# Mutating a minibinder against an Alphaproteobacteria nuclease

The target is a nuclease from Alphaproteobacteria.

Target sequence: MLGSVISFFLFIIYMDNPEAKEPGFINYDGDTFKATFRLQGVDTPELKGKCAYETSIAKKAKIFTEKFLKRKLVSISTFGIDKYGRVLAKVSSGEDDLGELLISEGLARKWRGKRESWC

Starting binder: MRKAIVRFFDKDGKLLSAHDALVSHKDNTVLAIFKDDDGEEATLKIKQDKDRFEIIMLIPGADRVRGFEIKLL

Structure prediction before any mutation:
Amino acid sequence: MLGSVISFFLFIIYMDNPEAKEPGFINYDGDTFKATFRLQGVDTPELKGKCAYETSIAKKAKIFTEKFLKRKLVSISTFGIDKYGRVLAKVSSGEDDLGELLISEGLARKWRGKRESWC
Amino acid sequence: MRKAIVRFFDKDGKLLSAHDALVSHKDNTVLAIFKDDDGEEATLKIKQDKDRFEIIMLIPGADRVRGFEIKLL
């Protein structure tokens, strides 16, 4: 009960992207809303990577994320929209942040303003 | 399916609503089914695809939602 409120409080502090707008969901028919999310500040490898190494890491990152989303407590907080219209989000479980765990496991890297090669 | 509580929050982290839900985890998809505050059937679906998540909410007032939480019981 109290833990979920703490997660949202912490994520509000990270709204510092001047190009970001308040996140919103696309209304398809008045009662259906859809949005695409990406992890804030995280550069993930692509499944259709430029080399076998990138593809291998991307598959491991996908499995790690699937396992994380099956945890007993999963929270998603949104902070804005990037220049491509994707909603910036943090995904967490208690004190564990999915993005930070992916980075610490070597399955993603901190976003540094541009996509960097995994090859 | 697992019993769960789904909570929705606004941009300031204030609780908008909480619902008893049934949740399934299948492939890359999390599906939560619950009744909204008016007793109407509602769903929350999270699908991970590549480096993004697709979230579909079939509830009135979803445009105010900025965060949500799923707690398995």

All structures and binding outcomes here are computed predictions, not experimental measurements.

## Binder loops and strands near the target helix

Trial 1 makes D27→G in a binder loop, and computed binding goes up sharply. Both residues only graze target E66, but binder V30 now rests on target L69, and binder D51 forms a salt bridge with target R38. Removing a negative charge near E66, or freeing the loop backbone, may let the binder settle better. G27 is carried forward.

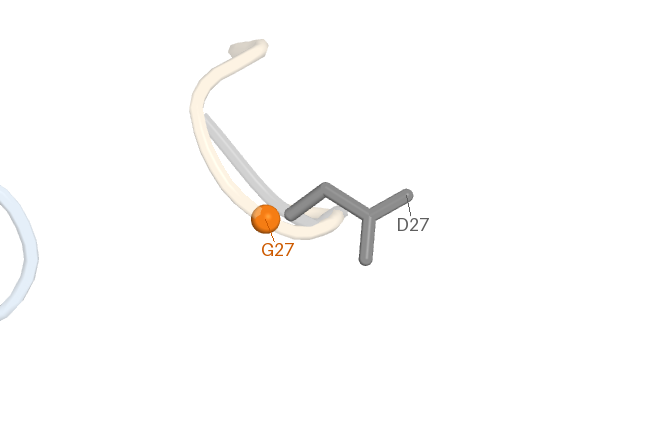
D27→G, with no target residue near enough to draw; close-ups show old side chains in gray, new ones in orange and target residues in blue. Only one of the repeated predictions is pictured each time, with dashes for its possible hydrogen bonds; the text follows the consensus of the predictions, so the two can differ.

Trial 2 combines K50→I in a loop with I55→V in strand 5, and scores above the best design so far. Position 50 trades a salt bridge with target E46 for packing against target T44, A58, A61 and K62, plus a backbone hydrogen bond to target T65. V55 keeps the contacts of I55. A good nonpolar fit at 50 is a plausible explanation, though neither mutation is tested alone. Both are kept.

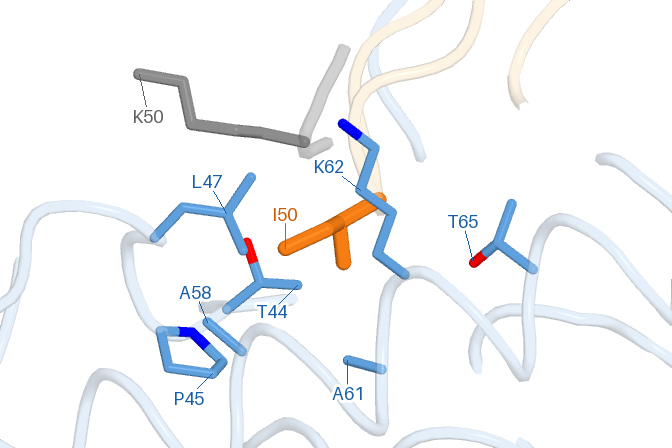
K50→I beside target T44, A58, A61, K62 and T65.

Trial 3 brings N28→Q, Q48→R and L72→W, which the calculation strongly disfavors. On strand 4, Q48 lies against target T65 and L69 and hydrogen bonds to the backbone of target K62. Arginine keeps only L69 of these and adds a salt bridge to target E66. Q28 and W72 also gain contacts, while binder V30 leaves L69. Added contacts evidently do not guarantee a better prediction.

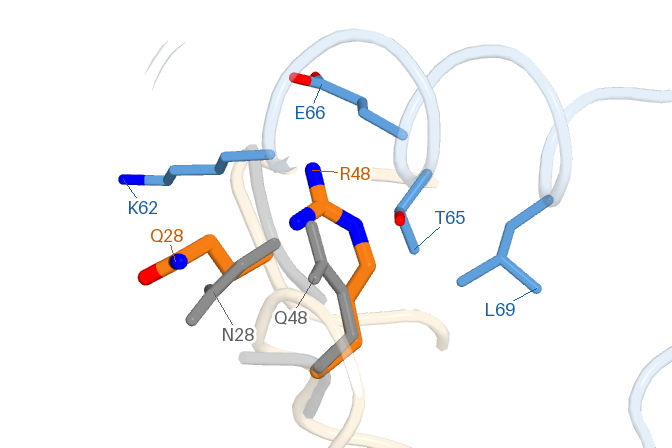
Q48→R and N28→Q with target K62, T65, E66 and L69.

In trial 4, Q48→I, V55→A and D63→L together have a large negative predicted effect. Isoleucine cannot supply the hydrogen bond to target K62, alanine still meets target F37 but with less bulk, and loop residue 63 stays peripheral. The binder shifts, losing the I50 hydrogen bond to target T65 and the D51 salt bridge to target R38. No single mutation can be blamed.

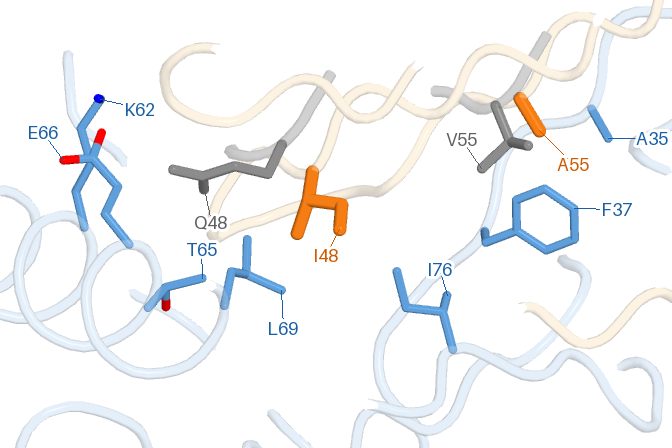
V55→A and Q48→I with target A35, F37, K62, T65 and L69.

Trial 5 pairs I46→M with Q48→R, both on strand 4, and scores far below the best design so far. M46 has no stable partner where isoleucine brushed target I76, and R48 retains only target L69. Nearby, binder I50 leaves target A61 and binder D51 loses its hydrogen bond to target T44, suggesting that the adjoining loop is disturbed.

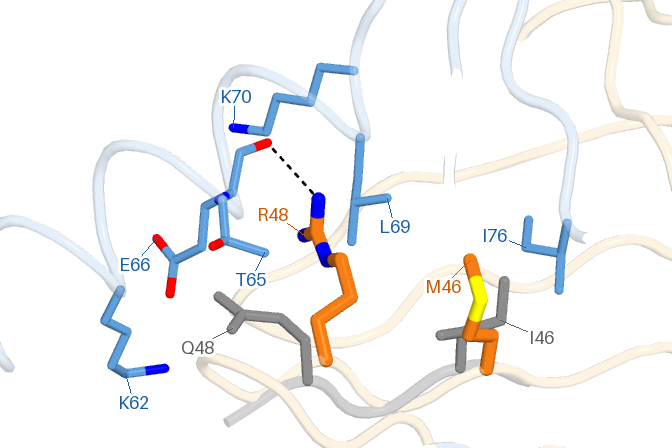
Q48→R and I46→M with target K62, T65, L69 and I76.

With Q48→R, P60→K and E69→F in trial 6, computed binding drops steeply. Beforehand, binder E69 on strand 6 touches target L73 and hydrogen bonds to target S75, while loop residue P60 hardly reaches the target. The variant cannot be placed reliably, so there are no new contacts to interpret.

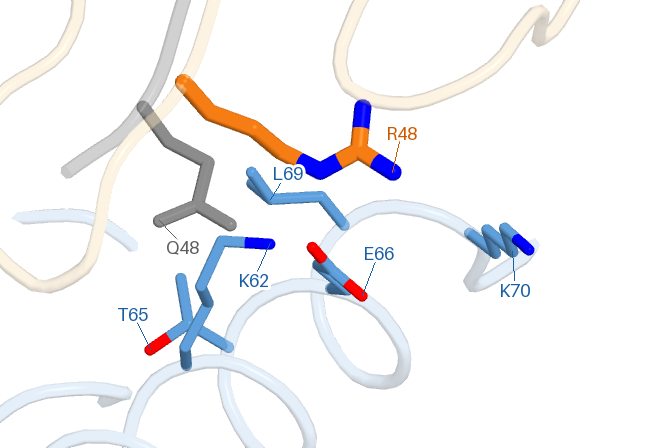
Q48→R with target K62, T65, E66, L69 and K70.

## The paired strands and their flanking loops

Trial 7 puts R66→H and G67→D on strand 6, and the score is essentially unchanged. R66 pairs with target T78 through the backbone. H66 bonds to T78 differently and leans on target P23, while D67 reaches target S77 and the T78 backbone. These contacts bring no net predicted gain, and the mutations are not kept.

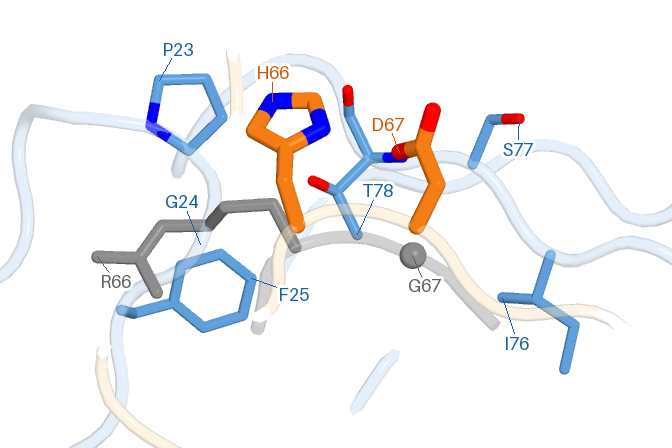
R66→H and G67→D with target P23, S77 and T78.

Trial 8, D51→W with G67→N, is inferior by the score. In its loop, D51 forms a salt bridge with target R38 and fits against target L39, V42 and T44. Tryptophan keeps the hydrogen bonds to L39 and T44 but replaces the charge pair with packing on target R38 and R86. Binder I50 loses its bond to target T65, perhaps because the ring crowds the loop. N67 makes the same contacts as D67 did.

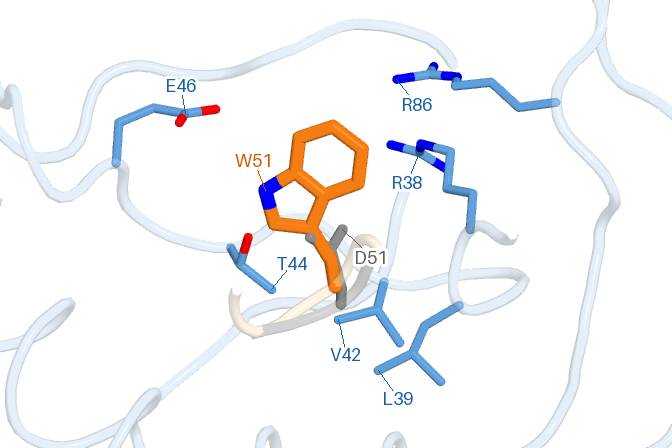
D51→W with target R38, L39, T44 and R86.

Trial 9 tests V55→E alone, and the predicted effect is strongly negative. The backbone still pairs with target A35, but the side chain no longer packs against target F37, and the binder moves. The likely cause is a charge placed where the aromatic ring needs a nonpolar neighbor.

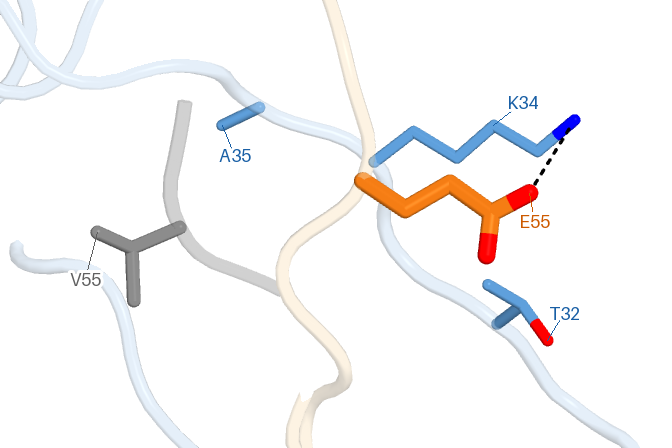
V55→E with target T32, K34 and A35, the old binder laid onto the new pose.

D63→E, in trial 10, leaves computed binding about level. Either acid only skims target G30 and F33, so lengthening this loop side chain seems to matter little. D63 stays.

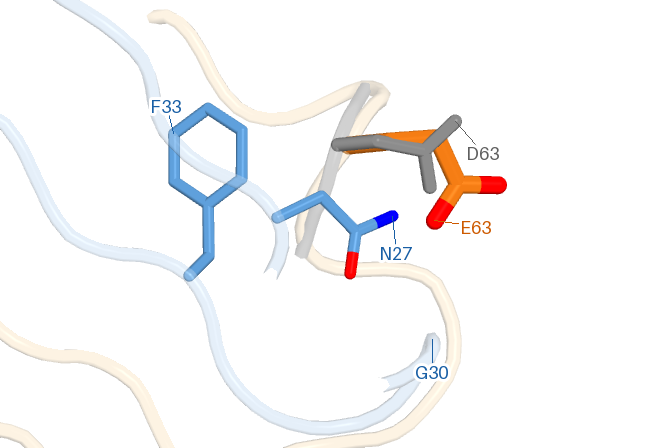
D63→E with target N27, G30 and F33.

Trial 11 makes the loop mutations D51→S and I59→L, which the calculation neither favors nor disfavors. Serine loses the salt bridge to target R38 but preserves the hydrogen bonds to target L39 and T44. L59 keeps the backbone pairing with target D31. The charge at 51 therefore looks dispensable when a small polar residue takes over. Neither mutation is adopted.

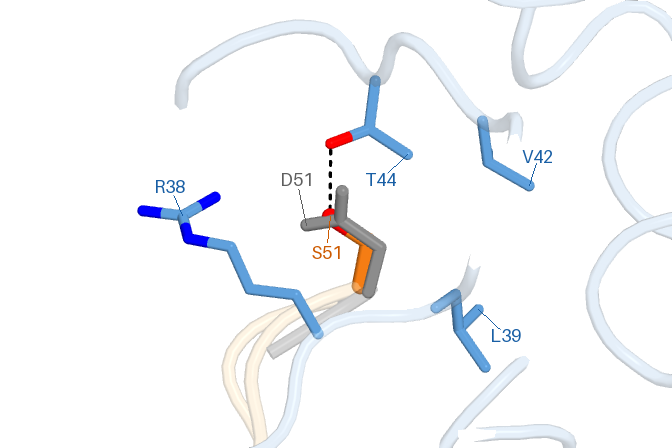
D51→S with target R38, L39, V42 and T44.

## The helix face and the neighboring strand edges

Trial 12 introduces I50→Y, A62→K and I70→V, and is far inferior by the score. Tyrosine touches target L47 and K62 but gives up target T44, A58, A61 and T65, and binder D51 loses its backbone pairing with target L39. The new lysine barely reaches target F33, while V70 stays paired with target V74. The ring may be too large for the isoleucine's niche, though the other mutations could contribute.

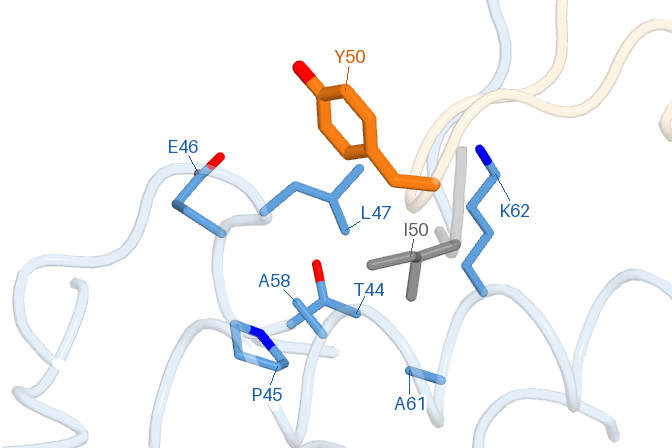
I50→Y with target T44, L47, A58, A61 and K62.

Trial 13 applies Q48→A, L58→K and G67→K, and computed binding goes up. Alanine drops the hydrogen bond to target K62 and most of the helix contact. K58 lies on target T32 as leucine did, and K67 gains packing on target S77. Binder N28 and D63 also settle against target E66 and F33, respectively. A smaller residue at 48 may ease the fit, but the credit belongs to the set. All three are carried forward.

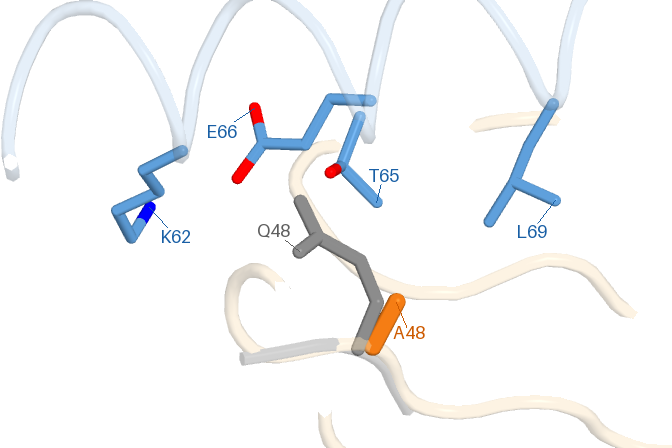
Q48→A with target K62, T65, E66 and L69.

Trial 14 changes strand 5 with F53→R and E54→A, and is heavily disfavored by the calculation. F53 pairs with the backbone of target F37 and nestles among target F37, L39, T65, L69 and V91. Arginine loses all of this, and alanine loses the salt bridge to target K34. The binder shifts, and hydrogen bonds from its residues 50 and 51 break. Putting a charge into this largely hydrophobic pocket is the probable problem.

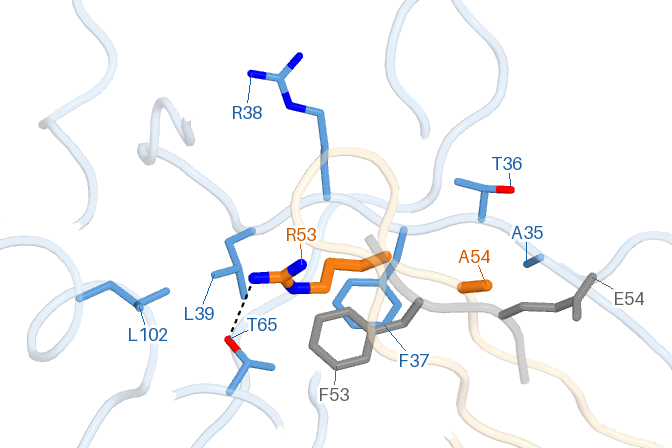
F53→R and E54→A with target T36, F37, L39 and T65.

Trial 15, E54→I with I56→T on the same strand, scores about level with the best design so far. I54 still touches target K34 without the salt bridge, and T56 largely lets go of it. These side chains appear to contribute little, and the variant is set aside.

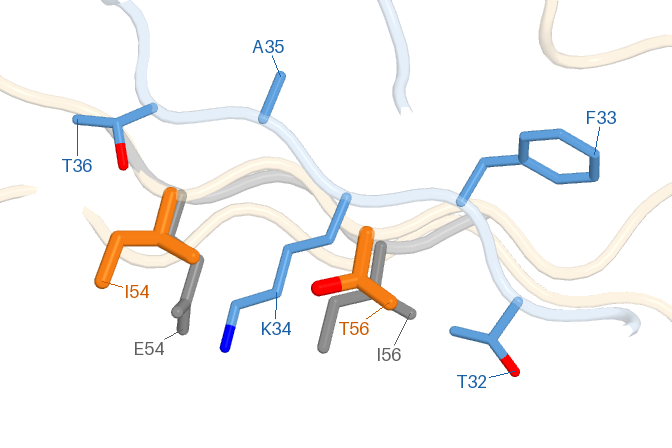
E54→I and I56→T along target T32 to T36.

In trial 16, N28→R, D51→Y and K67→Y send computed binding down. R28 loosens the contact with target E66. Y51 keeps its backbone pairing with target L39 and bonds to target E46, but loses the salt bridge to target R38 and the hydrogen bond to target T44. Y67 bonds to target S75 as binder E69 stops doing so. This fits a preference for a small residue at 51 without isolating it.

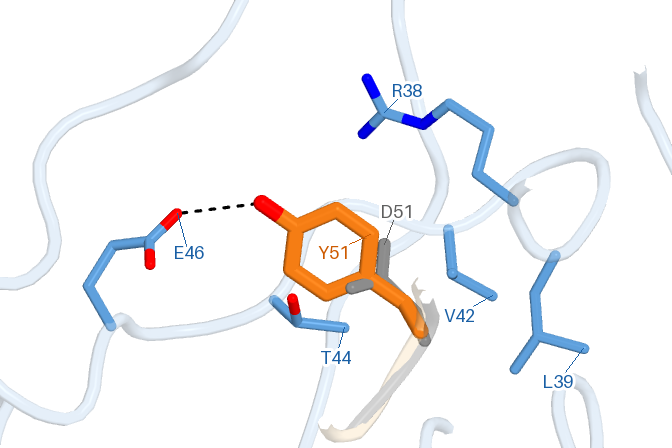
D51→Y with target R38, L39, T44 and E46.

Trial 17 makes E54→Q alone, with a roughly neutral predicted effect. Glutamine loses the salt bridge to target K34 and only grazes target A35 and T36. That bridge seems to be worth little, which points further toward F53→R as the trouble in trial 14. E54 is retained.

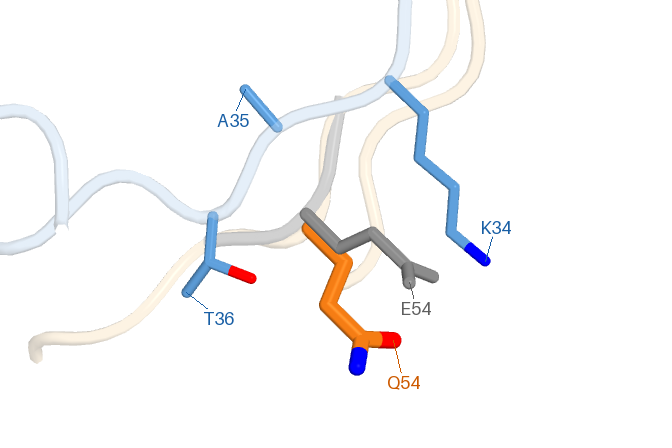
E54→Q with target K34, A35 and T36.

Trial 18 combines E54→D with I70→N and scores far below the best design so far. No dependable pose emerges, so new contacts cannot explain the result. I70 sits on strand 6, paired with the backbone of target V74. Since position 54 tolerates isoleucine and glutamine, a polar residue at 70 is the likelier culprit, although aspartate, a poor strand former, may also hurt.

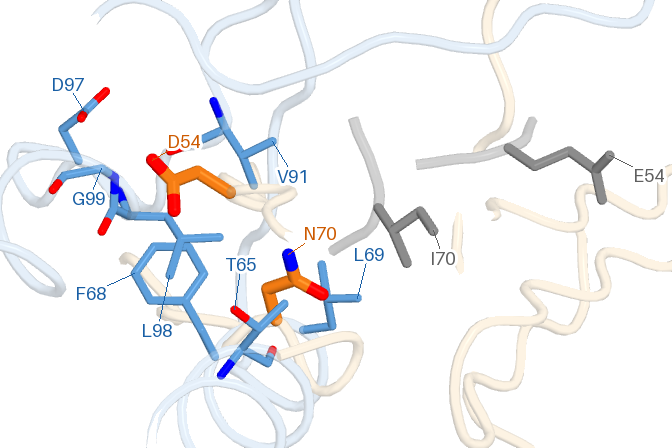
E54→D and I70→N laid onto the earlier design's pose, with target F68, L69, V91 and L98.

Trial 19 alters loops with D51→H, P60→N and A62→Y, and the calculation disfavors it. Histidine holds the hydrogen bonds to target L39 and T44 but lacks the salt bridge to target R38. Position 60 has no steady partner either way. Y62 spreads from target F33 onto target N27, D31 and T32, while binder D63 loses F33. Once again a ring at 51 accompanies a decline.

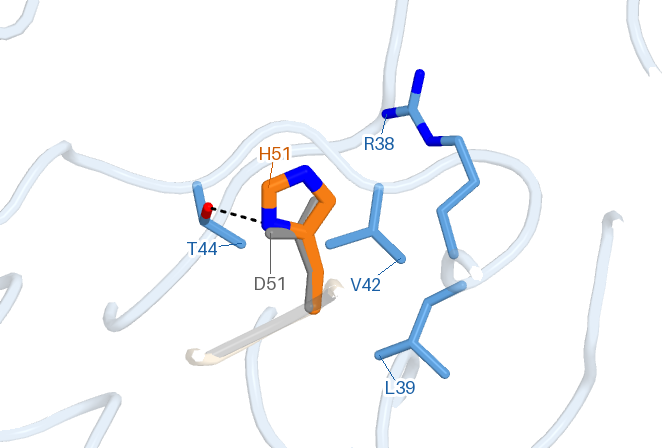
D51→H with target R38, L39, V42 and T44.

## The whole interface

The best design overall comes from trial 13 and carries D27→G, Q48→A, K50→I, I55→V, L58→K and G67→K. It scores far above the start, and its interface is predicted with confidence.

Final binder: MRKAIVRFFDKDGKLLSAHDALVSHKGNTVLAIFKDDDGEEATLKIKADIDRFEVIMKIPGADRVRKFEIKLL

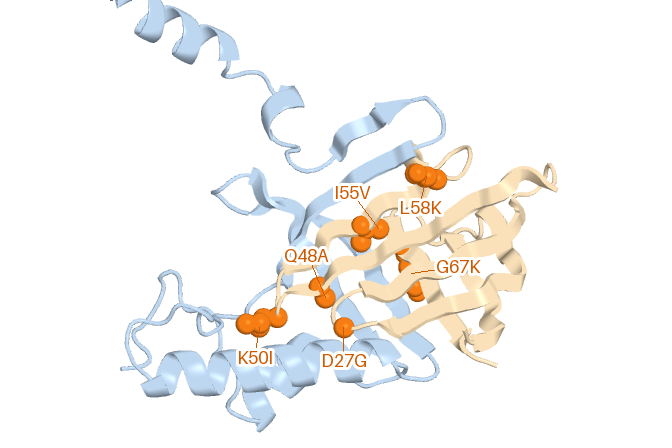
The final complex, with the target in pale blue, the binder in pale orange and side chains that differ from the start as orange spheres.

The predictions favor a binder that pairs backbone to backbone along two target edges: strand 5 and its flanking loops with target D31 to L39, and strand 6 with target K72 to T78. Nonpolar side chains appear to anchor this arrangement. Binder F53 fills the pocket around target F37, L39 and L69, V55 covers target F37, and I50 fits between target T44 and the helix. Isoleucine is also the safest choice at binder position 70.

Near the helix, the calculation favors small binder residues: glycine at 27, alanine at 48, and aspartate or serine at 51 to hydrogen bond with target T44. Binder positions 54, 56, 59, 63, 66 and 67 each accept some change with little predicted effect.

The clearest thing to avoid is an acid at binder position 55, and aspartate at 27 is also costly. On the evidence of combined mutations only, the predictions also disfavor arginine at 53, arginine or isoleucine at 48, rings at 50 or 51, and asparagine at 70. Overall, they favor intact strand pairing and snug hydrophobic packing over additional salt bridges.